Researcher: How does a small helical binder cover a greasy surface studded with lysines and glutamates without stranding charges away from water? The target is ATP synthase subunit delta from Cytophagales.

Target sequence: MSEFRVSTRYAKSLIELANEKGILEEVLADMKQLASVAAANRDFALSLKSPIINFDKKLKVLTALFEKSANAMTMAFYGIVAKKNRADLLVDIAREFQVQYNLYKGIQVADLTTTFPITEELRSKFVNVVKEISGLDKIELVEKINAELIGGFVLKVNDRQLDESLSSKLKALRLEFSHNHYESKI

Starting minibinder: DDEDESEEDMNKKINRVLKDVLKGGGDDDDDDYFFFFSNYKDFFKDNGGDDDFKEFFKLFSLALDYFEDEDPEAFRRIFRRLMRLLDRR

The predicted pose of the binder on its target:
């Protein structure tokens, strides 16, 4: 709870400063890169969270990986957070930065899971549905494939999920028949 | 090949950096902190000189204090001043 609030607050501060200085997109790219590296490399993510590794070594890692590509504001922020032994927050801050960036720009993110890749026509239809649900004009549709759905789709927008998958409909039928099966026994 | 270079080469670089830095058995003294600031020191040679570097270091220390106190309003105010010293156009 408190770490989430800390991460949310510092992401907000970083967005506001980056926007004020006209480098919001550069800092966003840096936040995406940090989150991407942490997602792709477990040892990197664990090194930031390790209580055994001294802050100077964590900062050396961050510098070696990102100094050439990252904005000076980003690197200064990493230095501050690492010096306070809070490099464990950096990935969460980077994730919150992206969430708050989307909110600031009026971008609605929607997660669409299907069994097969969708056509461009169907993609446009899902984008329009998300516009209607959210009331926003800018949609980022994140597409995933999961054969275990058997068919249909799952569309998630914020806290709301529309599950029109065949696997879920079959599960509901099994629950109905399971209840009737037990009730018919005398 | 290009997908191999982008993903596998990035992981190899990350793992090499982790190995070199985390296994660094040489003299790993407090000068690592100074090394991090070397780019800022060089920057201030051309932009504002030694007085601006001293102010930068002072503001960095204040930002550390406000980050520890979990005061994001004060942190943002100090961090803005810190970044203004770097933006000397």
């Amino acid at each position: 709870m408190s770490e989430f609030r800390v991460s949310t607050r510092y992401a907000k501060s970083l967005i506001e400063l980056a926007n004020e200085k006209g480098i919001l997109e550069e800092v966003l790219a840096d936040m995406k890169q940090l989150a991407s590296v942490a997602a792709a490399n477990r040892d990197f993510a664990l090194s930031l969270k390790s209580p055994i590794i001294n802050f100077d070594k964590k900062l050396k890692v961050l510098t070696a990986l990102f100094e050439k590509s990252a904005n000076a504001m980003t690197m200064a922020f990493y230095g501050i957070v690492a010096k306070k032994n809070r490099a464990d927050l950096l990935v969460d801050i980077a994730r919150e930065f992206q969430v708050q960036y989307n909110l600031y720009k009026g971008i609605q993110v929607a997660d669409l899971t299907t069994t097969f890749p969708i056509t461009e026509e169907l993609r446009s239809k899902f984008v329009n549905v998300v516009k209607e649900i959210s009331g926003l004009d800018k949609i980022e549709l994140v597409e995933k494939i999961n054969a275990e759905l058997i068919g249909g789709f799952v569309l998630k927008v914020n806290d709301r999920q529309l599950d029109e998958s065949l696997s879920s409909k079959l599960k509901a039928l099994r629950l109905e028949f399971s209840h009737n099966h037990y009730e018919s026994k005398i | 090949d290009d997908e191999d270079e982008s993903e596998e080469d990035m992981n190899k670089k990350i793992n090499r950096v982790l190995k070199d830095v985390l296994k660094g058995g040489g003299d790993d003294d407090d000068d690592d902190y100074f090394f991090f600031f070397s780019n800022y020191k060089d920057f201030f040679k051309d932009n504002g000189g030694d007085d601006d570097f001293k102010e930068f270091f002072k503001l960095f220390s204040l930002a550390l204090d406000y980050f520890e106190d979990e005061d994001p309003e004060a942190f943002r105010r100090i961090f803005r001043r810190l970044m203004r010293l770097l933006d000397r156009r």

Modeller: It has to match both shape and charge. The structures and outcomes I describe are all computed, and none has been checked by experiment.

Researcher: Take F36Y+E70K. Binder F36 lies against target L59 and G79, and E70 against target V6.

Modeller: The pair is predicted to diminish binding. No reliable pose emerges, so either the added hydroxyl or the reversed charge could be responsible.

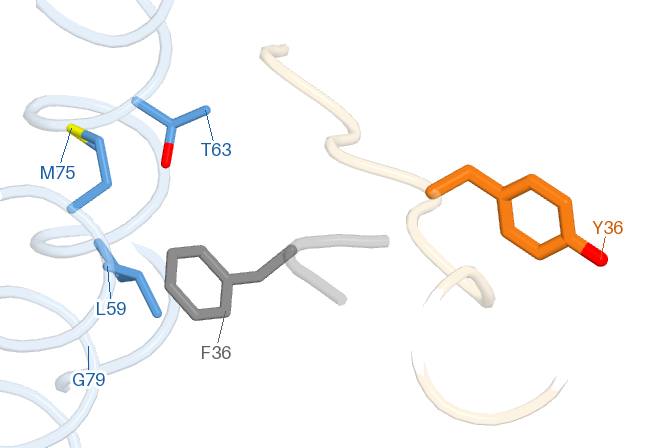
F36Y near target L59, T63, M75 and G79, with the old side chain gray, the new one orange and target residues blue. Only one of the repeated predictions is pictured each time, with dashes for its possible hydrogen bonds; the discussion ignores those that don't recur across predictions.

Researcher: And L64F+F75V? L64 meets target I80, K83 and K84, while F75 covers target Y10, F77 and I80.

Modeller: The modelled interface deteriorates, and the binder's placement becomes uncertain. Phenylalanine may crowd one spot while valine underfills the other.

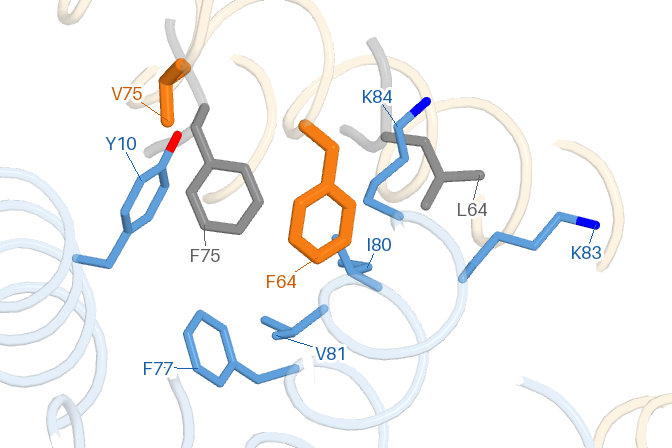
L64F+F75V beside target Y10, F77, I80, K83 and K84.

Researcher: In Y40I+E70R, Y40 starts with a hydrogen bond to the target's A76 backbone, and E70 touches target V6.

Modeller: This mutant is predicted to bind more weakly, with no settled pose. Isoleucine cannot make that side-chain hydrogen bond, though the charge reversal may also matter.

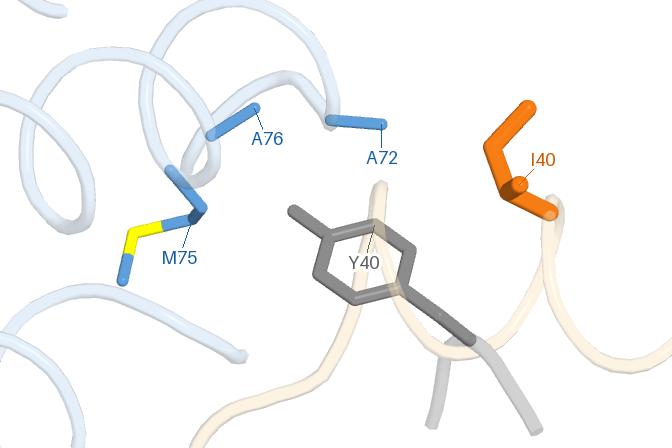
Y40I with target A72, M75 and A76.

Researcher: What about V21I+R76Q? V21 rests on target K57, K60 and V61. R76 touches target S13 and L17 and forms a salt bridge with E16.

Modeller: Together they are expected to hurt. The new contacts are unclear, but glutamine gives up the charge that bridge needs, and isoleucine adds bulk.

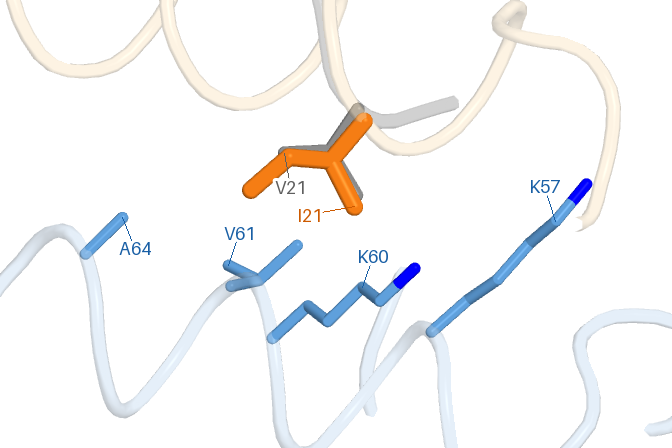
V21I among target K57, K60, V61 and A64.

Researcher: V17Q+D32L? V17 contacts target V61, A64 and L65. D32 pairs with target K60 but sits near the like-charged D56.

Modeller: The modelled interaction gets weaker, without a dependable pose. Putting an amide on a greasy patch and removing a salt bridge could both be costly.

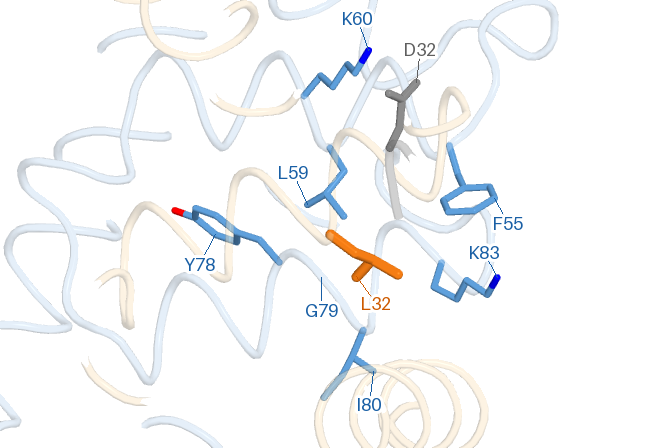
D32L near target F55, L59, K60 and K83.

Researcher: Consider Y33V+F75V. Y33 leans on target F55 and K83, and F75 on target Y10, F77 and I80.

Modeller: Predicted binding diminishes, and no clear arrangement appears. Two valines probably cannot cover what two rings did.

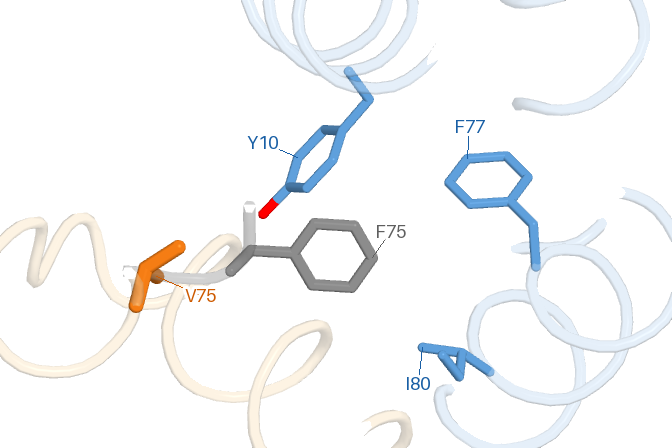
F75V facing target Y10, F77 and I80.

Researcher: How does F67Y+E68A fare? Binder F67 nestles among target Y10, I80, V81, K84 and R86, and E68 forms a salt bridge with that K84.

Modeller: The modelled interface deteriorates, leaving the pose in doubt. Alanine cannot keep the bridge, and the hydroxyl may suit that partly greasy pocket poorly.

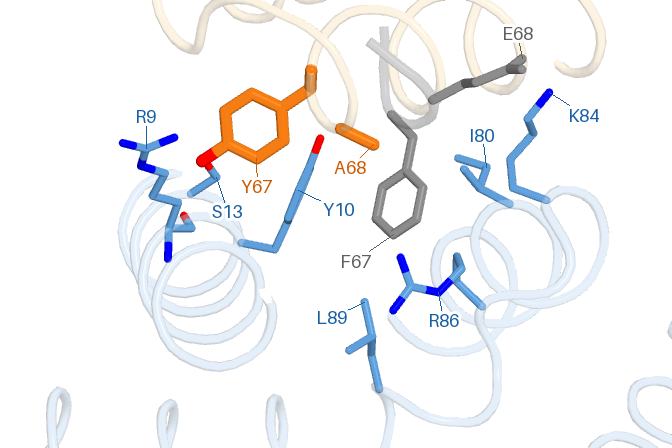
F67Y+E68A around target Y10, I80, K84 and R86.

Researcher: And D29E+F35Y? D29 only grazes target D56, and F35 has no lasting target contact.

Modeller: This mutant is predicted to bind much more tightly and becomes the best design so far. E29 lies near the like-charged target D56, and Y35 just brushes target T63, which hardly explains the gain. Elsewhere, binder F36, N39 and F56 gain packing against target M75, E67 and A76 respectively, while E68 loses its bridge to target K84. The binder may seat itself better overall.

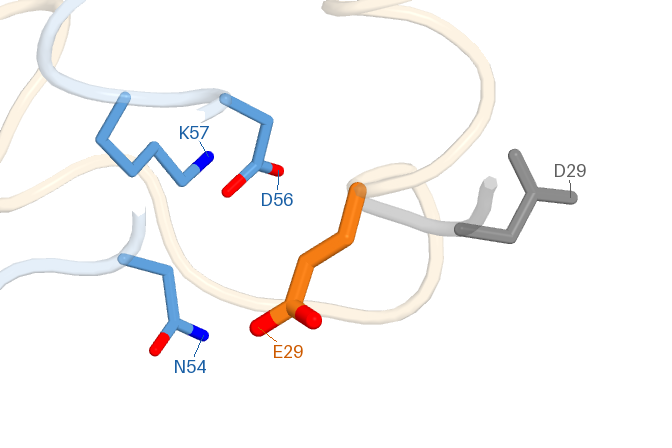
D29E beside target N54, D56 and K57.

Researcher: With that pair kept, what about N39P+R76A? N39 touches target E67. R76 lies on target L17 and bridges to E16 and E20.

Modeller: The modelled interaction gets far weaker. P39 still touches target E67, but binder A76 scarcely reaches target S13 and L17, and both bridges are gone. Proline may also distort the second helix.

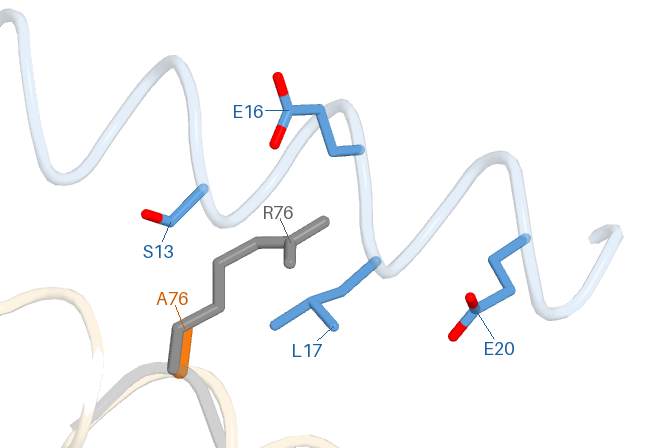
R76A opposite target S13, E16, L17 and E20.

Researcher: N11E+N39P? N11 hydrogen-bonds to target N41 and the A40 backbone, and N39 contacts target E67.

Modeller: These are expected to hurt badly, and no trustworthy pose remains. Glutamate cannot donate hydrogen bonds as asparagine does, and proline is again a suspect.

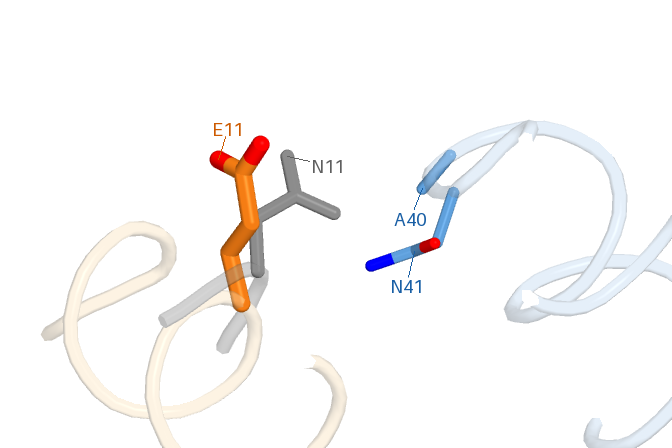
N11E next to target A40 and N41.

Researcher: Take N11H+F67D. N11 has those same bonds, and F67 sits among target Y10, I80, V81, K84, R86 and L89.

Modeller: The modelled interface deteriorates sharply, with no convincing placement. Despite the positive charges nearby, aspartate probably cannot replace the ring's packing. Histidine's share is unknown.

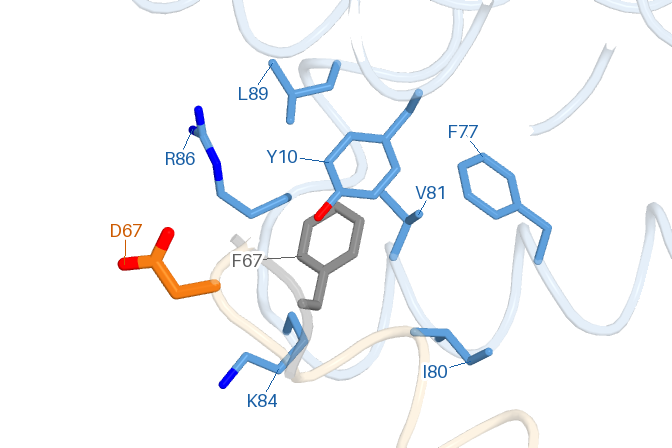
F67D among target Y10, I80, V81, K84, R86 and L89.

Researcher: What of L64Q+F67Y? L64 lies along target I80, K83 and K84, beside the pocket F67 occupies.

Modeller: The combination is predicted to diminish binding greatly. The pose is unresolved, but both changes add polarity around target I80, which likely prefers hydrocarbon.

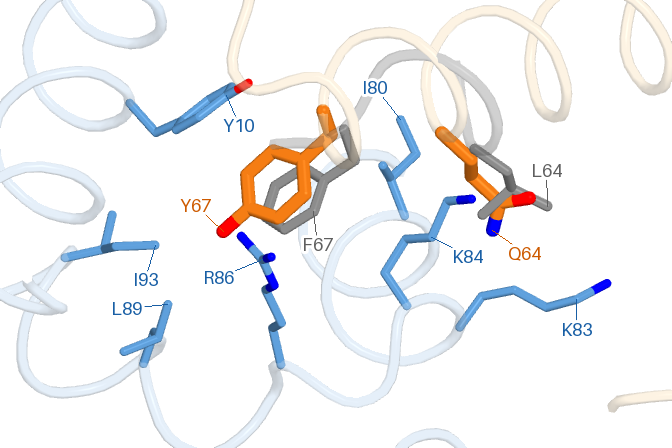
L64Q+F67Y near target Y10, I80, K83, K84 and L89.

Researcher: And Y35S+F67Y? Y35 skims target T63, and F67 fills the pocket by target V81.

Modeller: It is predicted to bind far more weakly, with no firm pose. All the mutants containing F67Y fare worse, which casts suspicion on the hydroxyl, but none tests it alone.

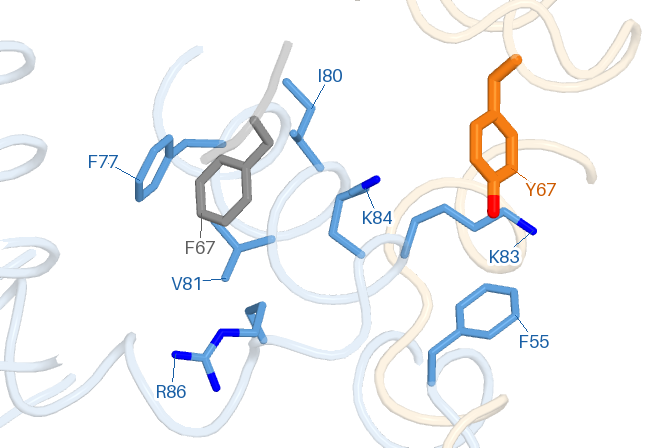
F67Y with target I80, V81, K84 and R86.

Researcher: Y40R+F60W? Y40 covers target A72, M75 and A76, hydrogen-bonding to both alanines' backbones. F60 rests on target G79 and I80.

Modeller: The modelled interaction gets much weaker. R40 hardly reaches target A72. W60 hydrogen-bonds to target S13 and meets L14, L17, M73, F77 and I80, while binder D32 loses its bridges to target K57 and K60. The binder appears to shift, so the tryptophan's new contacts may come at the expense of others.

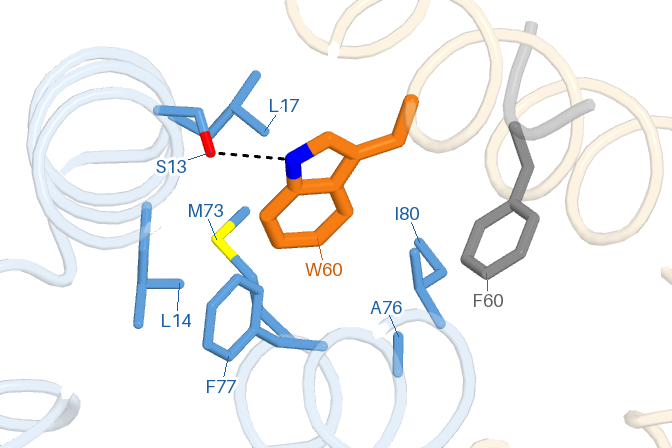
F60W among target S13, L14, L17, M73, F77 and I80.

Researcher: How about I14T+R84D? I14 touches target V37, N41 and L65. Binder R84 sits near target K21, another positive charge.

Modeller: This pair is predicted to boost binding, making it the best design so far. D84 forms a salt bridge with target K21, and T14 touches target N41, F44 and L65. Binder M10 picks up target V37 and L65, and binder K13 also reaches L65. Turning repulsion into attraction is a plausible cause, though threonine may contribute.

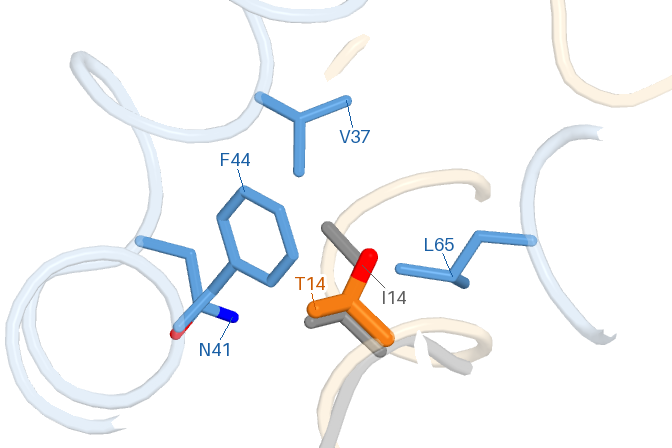
I14T with target V37, N41, F44 and L65.

Researcher: Building on that, E7V+F56P? E7 grazes target A40, and F56 lies on target A76.

Modeller: The modelled interface deteriorates greatly. Neither new residue holds a target contact, although binder D87 gains a bridge to target K21. Proline removes the ring and may disrupt the third helix.

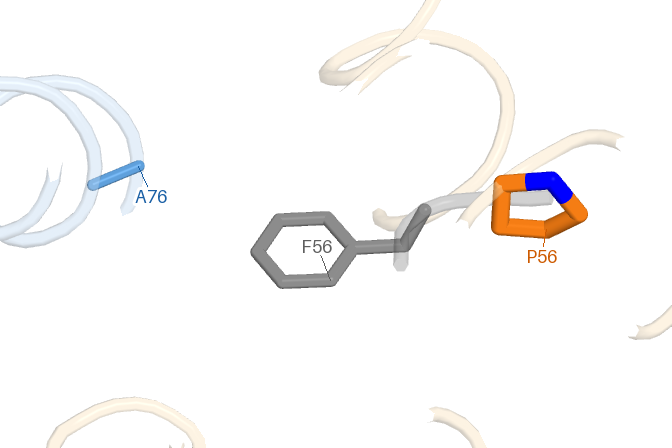
F56P near target A76.

Researcher: Which design comes out on top?

Modeller: The one carrying I14T+D29E+F35Y+R84D. It has a confidently modelled interface and is predicted to bind much more tightly than the start.

Final sequence: DDEDESEEDMNKKTNRVLKDVLKGGGDDEDDDYFYFFSNYKDFFKDNGGDDDFKEFFKLFSLALDYFEDEDPEAFRRIFRRLMDLLDRR

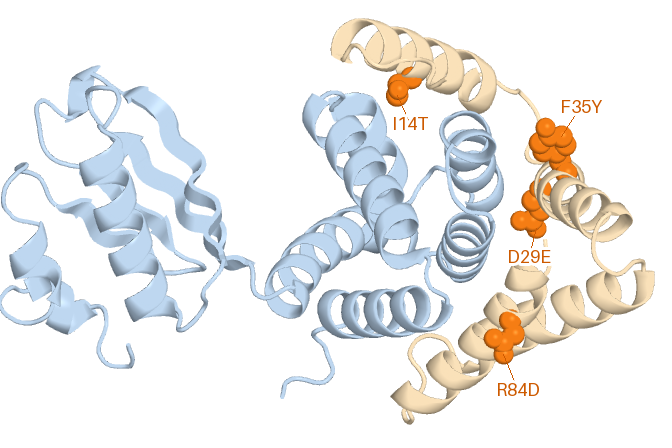
The final complex, with the target pale blue, the binder pale orange and side chains that differ from the start as orange spheres.

Researcher: So what does this target want?

Modeller: The predictions favor hydrophobic cover around target I80, supplied by binder F60, L64, F67, F75 and F79, with further rings at binder positions 33, 36, 40 and 56. Binder V17, L18 and V21 provide aliphatic cover for target V61, while N11 and N15 offer amides to target N41. Charges should be complementary: acids at binder positions 32 and 84 for the target's lysines, and arginines at 76 and 80 for its glutamates.

They argue against shrinking those rings, adding polarity or bulk to the packed patches, and placing proline in helices. Every change came paired with another, so these preferences for individual positions remain inferences.